Single replacements in a minibinder against Pseudomonas RraA

The starting design was a 91-residue minibinder with three helices, modelled against the ribonuclease E activity regulator RraA from an unclassified Pseudomonas. All structures and binding outcomes described here are computational predictions, and none was measured.

Target: MNTPTADLCDAHDAGQGQGELMILPGEWRWFGQERSFSGPVSTVETGGSNYHIRQALAEPGAGRVLLIDAQGDQRACIGENLALLARRNGWAGVVVRGNLRDAAQLKDISLGVVALGTWPARTENNEGGRRDVPVLLENRPILPGDVVCADEDGVLILRHR

Starting design: MFRRRLRRRFRRFARRPFKGYDPEEEFLIFEAMFEQAIYEYLKRLLRKRFPKDGDDDDDDRIRRLAERILRKLRKRYEPLARRIFEAFMRA

Predicted starting complex, target first:
């Protein structure tokens, strides 16, 4: 589903939306080849480690989007290797509330990848963080199973009732 | 051309540490790198075979076709990727 995010917002403003729409704030930067992507969300809070990111992306993605909350950690939580894993396993994309690395290499990967920035050093890789939990966006949680819609204008979370 | 692209991916894999990953995680990442090389090669072949009045729609069609071919070929090249990976881990 590649309805432009602006059109989704217009429909919601006109009272024609089906359920709730949330705009993820931030100056999102695009890194993968897919400039528009959508899918059911799975969530990770990093806790300073890429452990649960690796575990999630090693599973069949089935068109899901992984939403990663780095929780203020500056270090890169994903790079080329994990993006290739995501593409291999059929994930539609990855949304990083935080930083990534290998930006030059990501341009060649057929995957939706958005993040708030880059950092050259990576997180820890030992066990840490948690997955499949609500990720808080100000006063509203993003729940596993919500739908991400992303394009060059921004990142939306949609929840059908 | 394929050999050169595969050597580039192999060289990158050899230089990146996988400390803390179990062997199956390492293999999945290695296989994904192997697939990326095949994917890039398929795109180049398809562009040569199906030249167009290029625009974004043509490039997107080439990408989608290459992805479809890659998925169909996975069972054929996965054993090769495993053998190369195992040889790499022995060195």
């Amino acid at each position: 589903m590649n309805t432009p995010t602006a059109d989704l917002c217009d429909a919601h403003d006109a009272g024609q939306g089906q359920g709730e729409l949330m705009i993820l704030p931030g100056e999102w930067r695009w890194f993968g080849q897919e400039r528009s992507f959508s899918g059911p969300v799975s969530t990770v809070e990093t806790g300073g480690s890429n452990y649960h990111i690796r575990q999630a992306l090693a599973e069949p993605g089935a068109g899901r989007v992984l939403l990663i909350d780095a929780q203020g950690d500056q270090r890169a939580c994903i790079g080329e290797n994990l993006a290739l894993l995501a593409r291999r396993n059929g994930w539609a994309g990855v949304v990083v509330r935080g930083n990534l690395r290998d930006a030059a290499q990501l341009k060649d990967i057929s995957l939706g990848v958005v993040a708030l920035g880059t950092w050259p050093a990576r997180t820890e890789n030992n066990e840490g963080g948690r997955r499949d939990v609500p990720v808080l966006l100000e006063n509203r949680p993003i729940l596993p199973g919500d739908v991400v819609c992303a394009d060059e204008d921004g990142v939306l979370i949609l929840r059908h009732r | 051309m394929f050999r050169r692209r595969l050597r580039r991916r192999f060289r990158r894999f050899a230089r990146r540490p996988f400390k803390g990953y179990d062997p199956e995680e390492e293999f999945l990442i290695f296989e994904a790198m192997f697939e990326q090389a095949i994917y890039e090669y398929l795109k180049r072949l398809l562009r040569k075979r199906f030249p167009k009045d290029g625009d974004d729609d043509d490039d997107d069609r080439i990408r989608r076709l290459a992805e479809r071919i890659l998925r169909k070929l996975r069972k054929r090249y996965e054993p090769l990727a495993r053998r190369i990976f195992e040889a790499f881990m022995r060195a």

The binder's second helix lay across a target helix carrying N81, L84, L85, R87 and R88. Binder residues L28, I29, A32, M33 and Q36 supplied the packing, while E31 and E35 paired with the target's arginines. The first helix reached the target's E80, the following loop met the target near R54 and N125, and the third helix ran past the target's E34, S110 and R88. Each trial made one replacement in the working design, meaning the best design up to that point, and was compared with it.

Trial 1. Y39R was strongly disfavored by the calculation. The tyrosine, on the binder's second helix, had hydrogen bonded to Q33 in a target loop. With arginine there, the model could not place the binder with confidence, so there were no new contacts to interpret. Arginine can also donate hydrogen bonds, but it is flexible and charged, and it may have been a poor stand-in for a rigid ring. Y39 stayed.

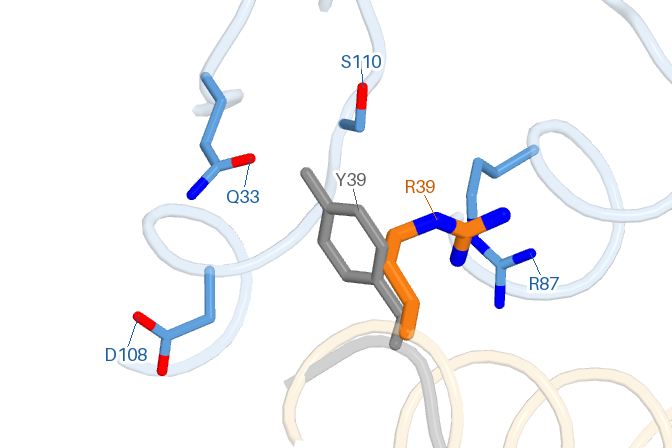
Y39R laid onto the earlier design's pose, with the old side chain in gray, the new one in orange and the target's Q33, R87, D108 and S110 in blue. The close-ups each come from a single predicted structure, whose polar contacts are dashed; the text goes by what most predictions agree on, which may be fewer bonds.

Trial 2. E31I ranked worse and was dropped. This glutamate on the second helix had formed a salt bridge with the target's R88. Isoleucine still lay against that arginine but could not pair with its charge, and farther away the binder's Y21 lost its packing on the target's R54. Nonpolar contact with R88 apparently did not make up for the missing ion pair.

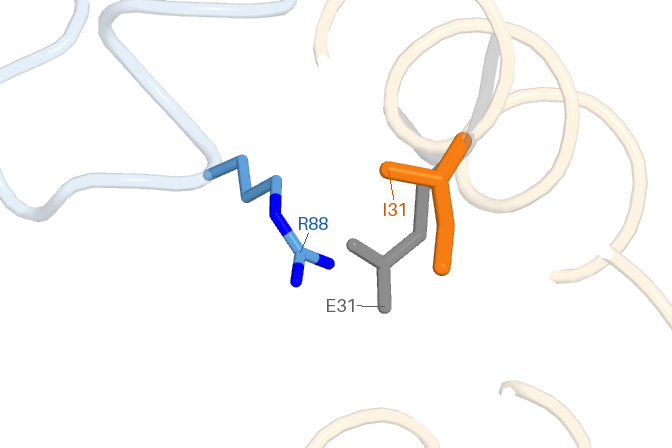
E31I beside the target's R88.

Trial 3. R74I was predicted to be harmful. On the third helix, R74 had sat close to the like charges of the target's R87 and R88, but it had also packed against R88 and hydrogen bonded to its backbone. Isoleucine made no lasting contact with the target. The binder's M33 also came off the target's L84, and Y39 lost its bond to the target's Q33. The arginine's contacts seemed to be worth more than any repulsion cost, and it was retained.

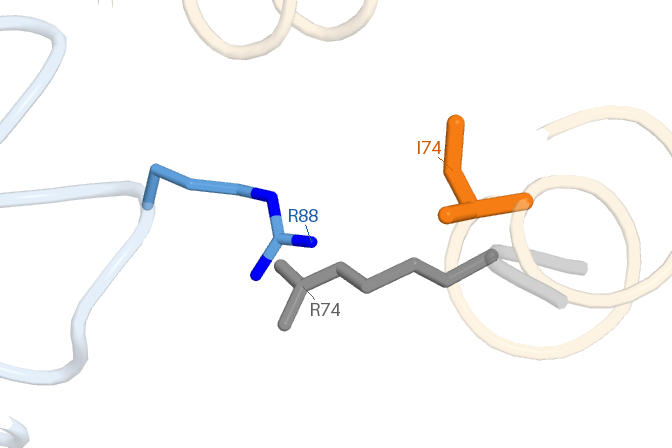
R74I with the target's R88.

Trial 4. The calculation favored R9K. Lysine at this first-helix position preserved the salt bridge that arginine had made with the target's E80. Nearby, the binder's R12 gained packing against the target's Q105, while M33 lost its contact with the target's L84. The slimmer lysine may have let R12 settle differently, though the contacts did not clearly account for the gain. R9K was carried into the working design.

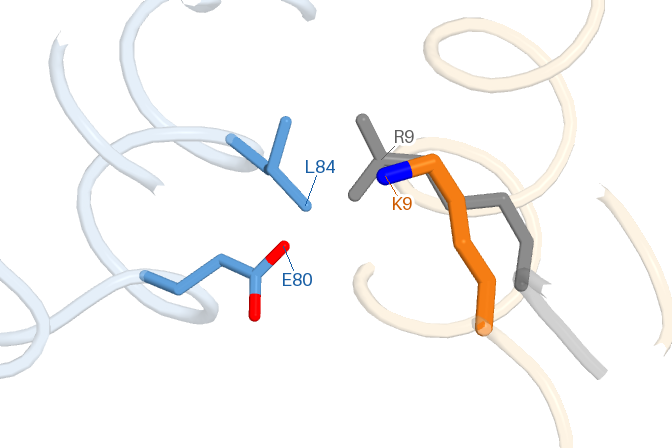
R9K near the target's E80 and L84.

Trial 5. R12D ranked below the working design. One helical turn from position 9, R12 had been forming salt bridges with the target's E80 and D102 as well as resting on Q105. Aspartate held none of these contacts, and the return of binder M33 to the target's L84 did not compensate. A short, negative side chain was probably ill suited to a patch that was already acidic, so R12 remained.

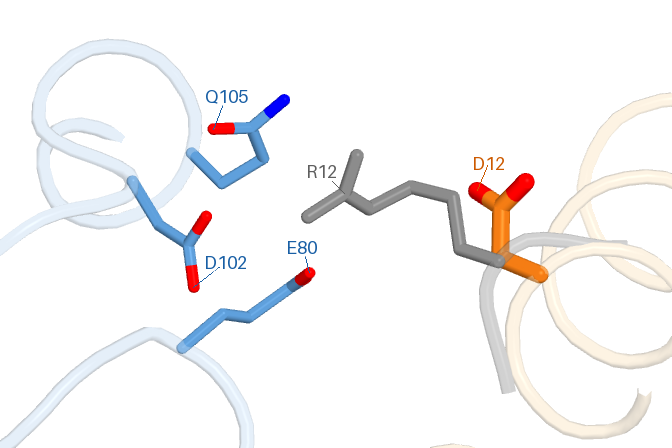
R12D with the target's E80, D102 and Q105.

Trial 6. R12M was disfavored too, and was not kept. Methionine retained much of arginine's length and brought no negative charge, yet it only grazed the target's E80 and Q105 and could form no salt bridge. Taken with the aspartate result, this suggested that avoiding repulsion was not enough here. The position seemed to need a positive group on a long side chain.

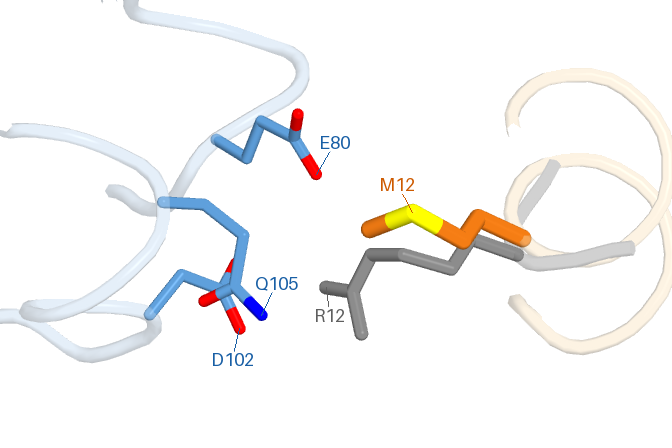
R12M with the target's E80, D102 and Q105.

Trial 7. R74E came out worse in the ranking. On paper, reversing the charge should have turned an unfavorable approach to the target's R87 and R88 into an attraction. In the model, glutamate found no stable partner, the packing against R88 disappeared, and the binder's R64 lost its salt bridge with the target's E34. As with isoleucine, the likely problem was giving up the arginine's direct contact and getting nothing back. The working design kept R74.

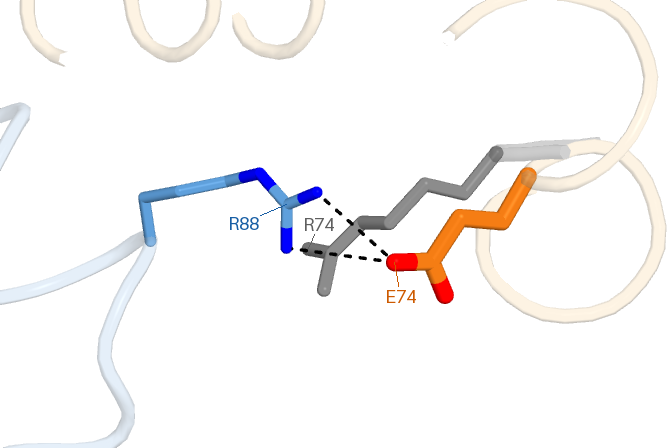
R74E with the target's R88.

Trial 8. E67N was predicted to be helpful. The glutamate, on the third helix, had hydrogen bonded to the target's S110 while sitting near the target's negatively charged E34. Asparagine kept the bond to S110 and removed the like-charge pairing. The second helix also gained packing, with binder Q36 against target I109 and binder Y39 against target S110, although the salt bridge from binder R64 to target E34 was lost. A neutral amide plausibly suited this spot because it could do the useful job without the charge. The working design now carried R9K/E67N.

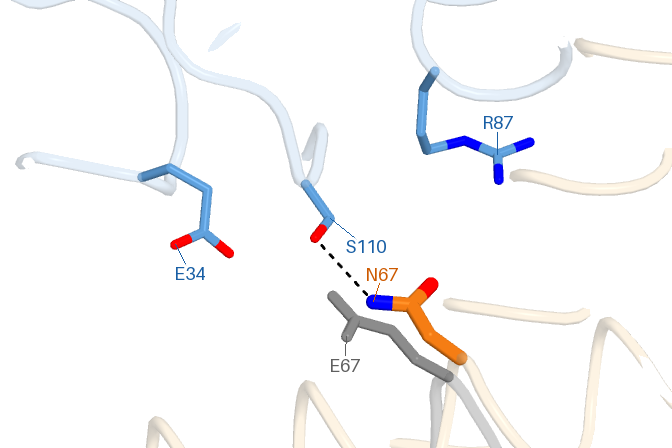
E67N among the target's E34, R87 and S110.

Trial 9. K19P ranked far worse. K19, in the loop after the first helix, had used its backbone to hydrogen bond with the target's N125, and proline had no consistent contact there. Its neighbors suffered as well: binder G20 lost a backbone bond to target R54, and binder R16 lost both its salt bridge with target D102 and its closeness to the positive R101. The binder's M33 regained the target's L84, to little avail. Proline has no backbone NH and restricts the chain's angles, so it probably reshaped a loop that relied on its backbone to meet the target. It was discarded.

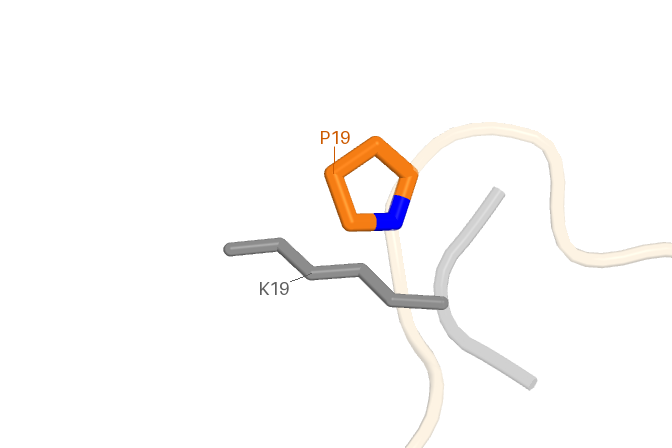
K19P, with the old binder laid onto the new pose and no target residue close enough to be drawn.

Trial 10. Y39R, now made in the R9K/E67N background, was predicted to be very harmful. By this point the tyrosine was packing on the target's S110 in addition to bonding with Q33. The arginine variant again gave no reliable placement of the binder. The accepted replacements had not made this position tolerant of arginine, and the tyrosine was left in place.

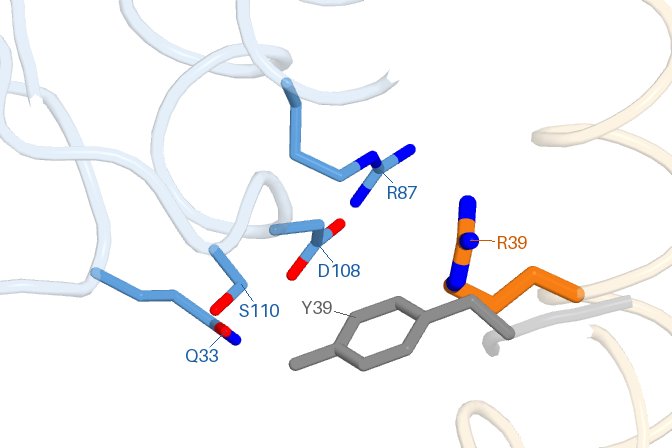
Y39R with the target's Q33, R87, D108 and S110.

Trial 11. The calculation disfavored E25D. Near the start of the second helix, E25 had made a salt bridge with the target's R54 and a hydrogen bond with Q55. Aspartate has the same charge but is one methylene shorter, and it lost both interactions, merely brushing the target's A58. Reach appeared to matter as well as charge, and the glutamate stayed.

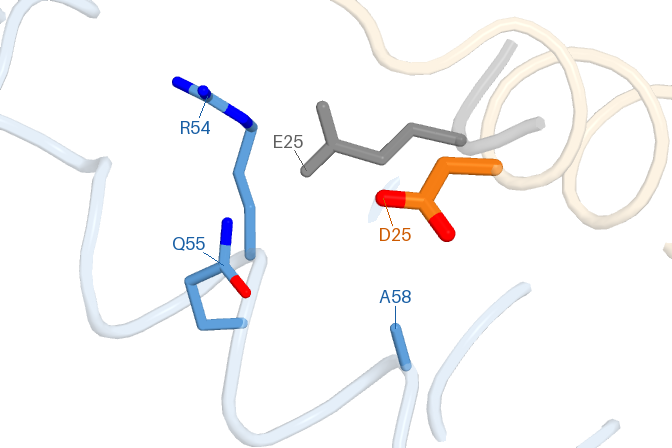
E25D with the target's R54, Q55 and A58.

Trial 12. A32Y fell far down the ranking and was rejected. The alanine sat in the middle of the second helix's contact face, against the target's L84 and R88. With tyrosine, the model found no convincing arrangement of the complex. Crowding was the likely cause: a methyl group lets two helices lie close together, whereas a large ring at that spot would tend to force them apart.

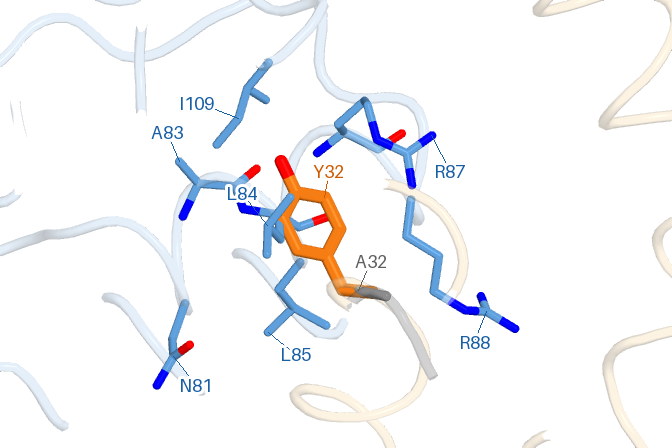
A32Y laid onto the earlier design's pose, with target residues including N81, L84, L85, R87 and R88.

Trial 13. R74Q was predicted to do harm. Glutamine removed the positive charge near the target's R87 and R88 and could in principle still donate a hydrogen bond. It nevertheless lost the arginine's bond to the R88 backbone and made only a glancing contact with that residue. Nonpolar, acidic and neutral polar replacements had now all ranked worse, perhaps because none could span the gap as arginine did. R74 was kept.

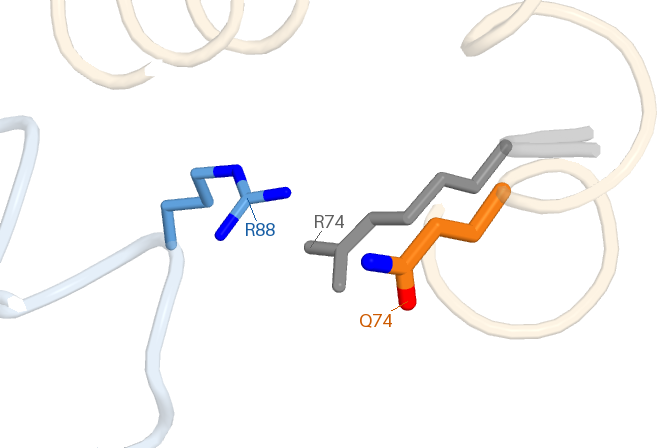
R74Q with the target's R88.

Trial 14. Y39S ranked worse than the working design. Serine has a hydroxyl too, but on a much shorter side chain, and it maintained neither the bond to the target's Q33 nor the packing on S110. The binder's K43 picked up hydrogen bonds to both of those residues, while N67 lost its own bond to S110. The penalty was smaller than for arginine, possibly because K43 partly filled in. Both replacements pointed to the value of a ring that packs while holding a hydroxyl out toward the target, and Y39 remained.

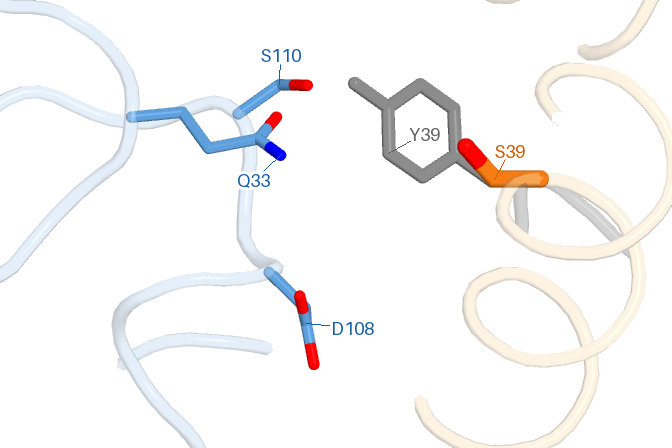
Y39S with the target's Q33, D108 and S110.

Trial 15. K43Y was predicted to be harmless, ranking about the same. With Y39 present, this second-helix lysine had only skimmed the target's Q33, and tyrosine made no persistent contact at all. Elsewhere, the binder's D60 came near the like charge of the target's E34. Position 43 seemed to lie at the fringe of the interface, with little to lose. Since nothing was gained, the working design was unchanged.

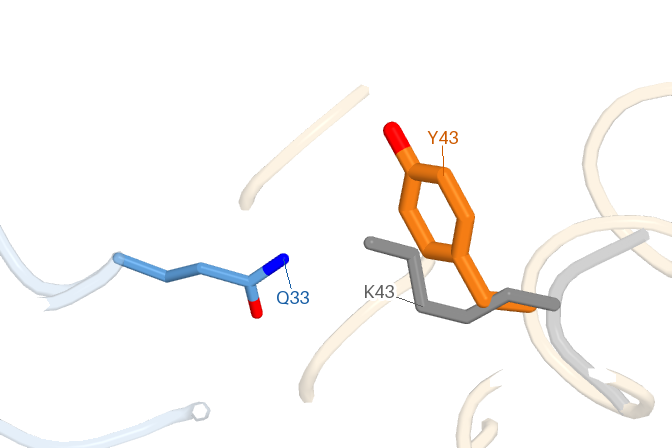
K43Y near the target's Q33.

Trial 16. E78D was favored by the calculation. Aspartate at this third-helix position kept the salt bridge that glutamate had made with the target's R88, and the binder's E35 gained a salt bridge with the same arginine. Unlike at position 25, the shorter acid could still reach its partner. It may have held R88 where the second helix could engage it more fully. E78D was carried forward.

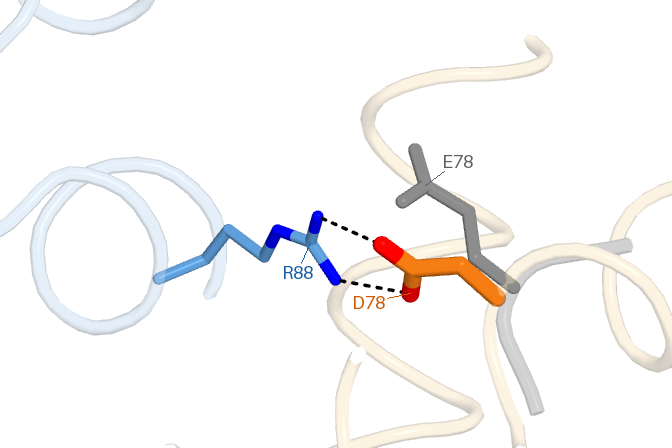
E78D beside the target's R88.

The best design overall was R9K/E67N/E78D. It ranked far better than the start, and its interface was predicted with confidence.

Final design: MFRRRLRRKFRRFARRPFKGYDPEEEFLIFEAMFEQAIYEYLKRLLRKRFPKDGDDDDDDRIRRLANRILRKLRKRYDPLARRIFEAFMRA

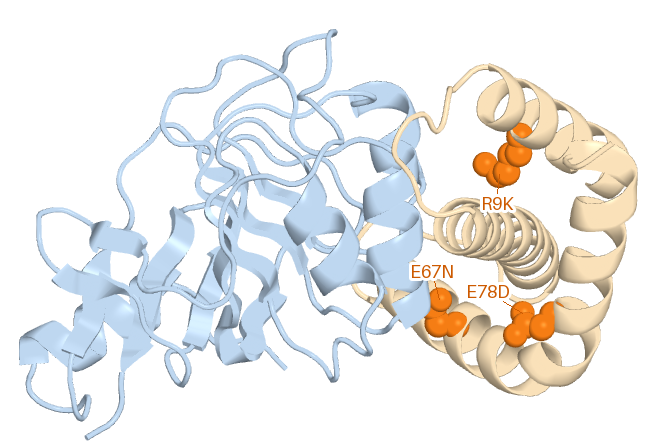
The whole final complex, with the target in pale blue, the binder in pale orange and the side chains that differ from the start as orange spheres.

For this target, the predictions favored a helix lying close against the target's N81, L84, R87 and R88, with a small side chain at binder position 32 and packing from I29 and Q36. They favored acids around the target's arginines, with length matched to distance: glutamate at binder position 25 for R54, glutamate at 31 and aspartate at 78 for R88. The binder's E35, which was never varied, bridged both R87 and R88. Arginine was preferred at binder position 74 despite the nearby positive charge, apparently for its packing and its bond to the R88 backbone.

At the target's acidic patch around E80, the predictions favored arginine at binder position 12. Lysine was preferred at 9, although it had no steady target contact in the final model. Beside the target's Q33, E34 and S110, they favored tyrosine at binder position 39 and a neutral hydrogen-bonding side chain at 67, while the one replacement at 43 made little difference. The changes to avoid most, by these predictions, were bulk at 32, arginine at 39 and proline at 19, in the binder loop whose backbone met the target's N125 and R54.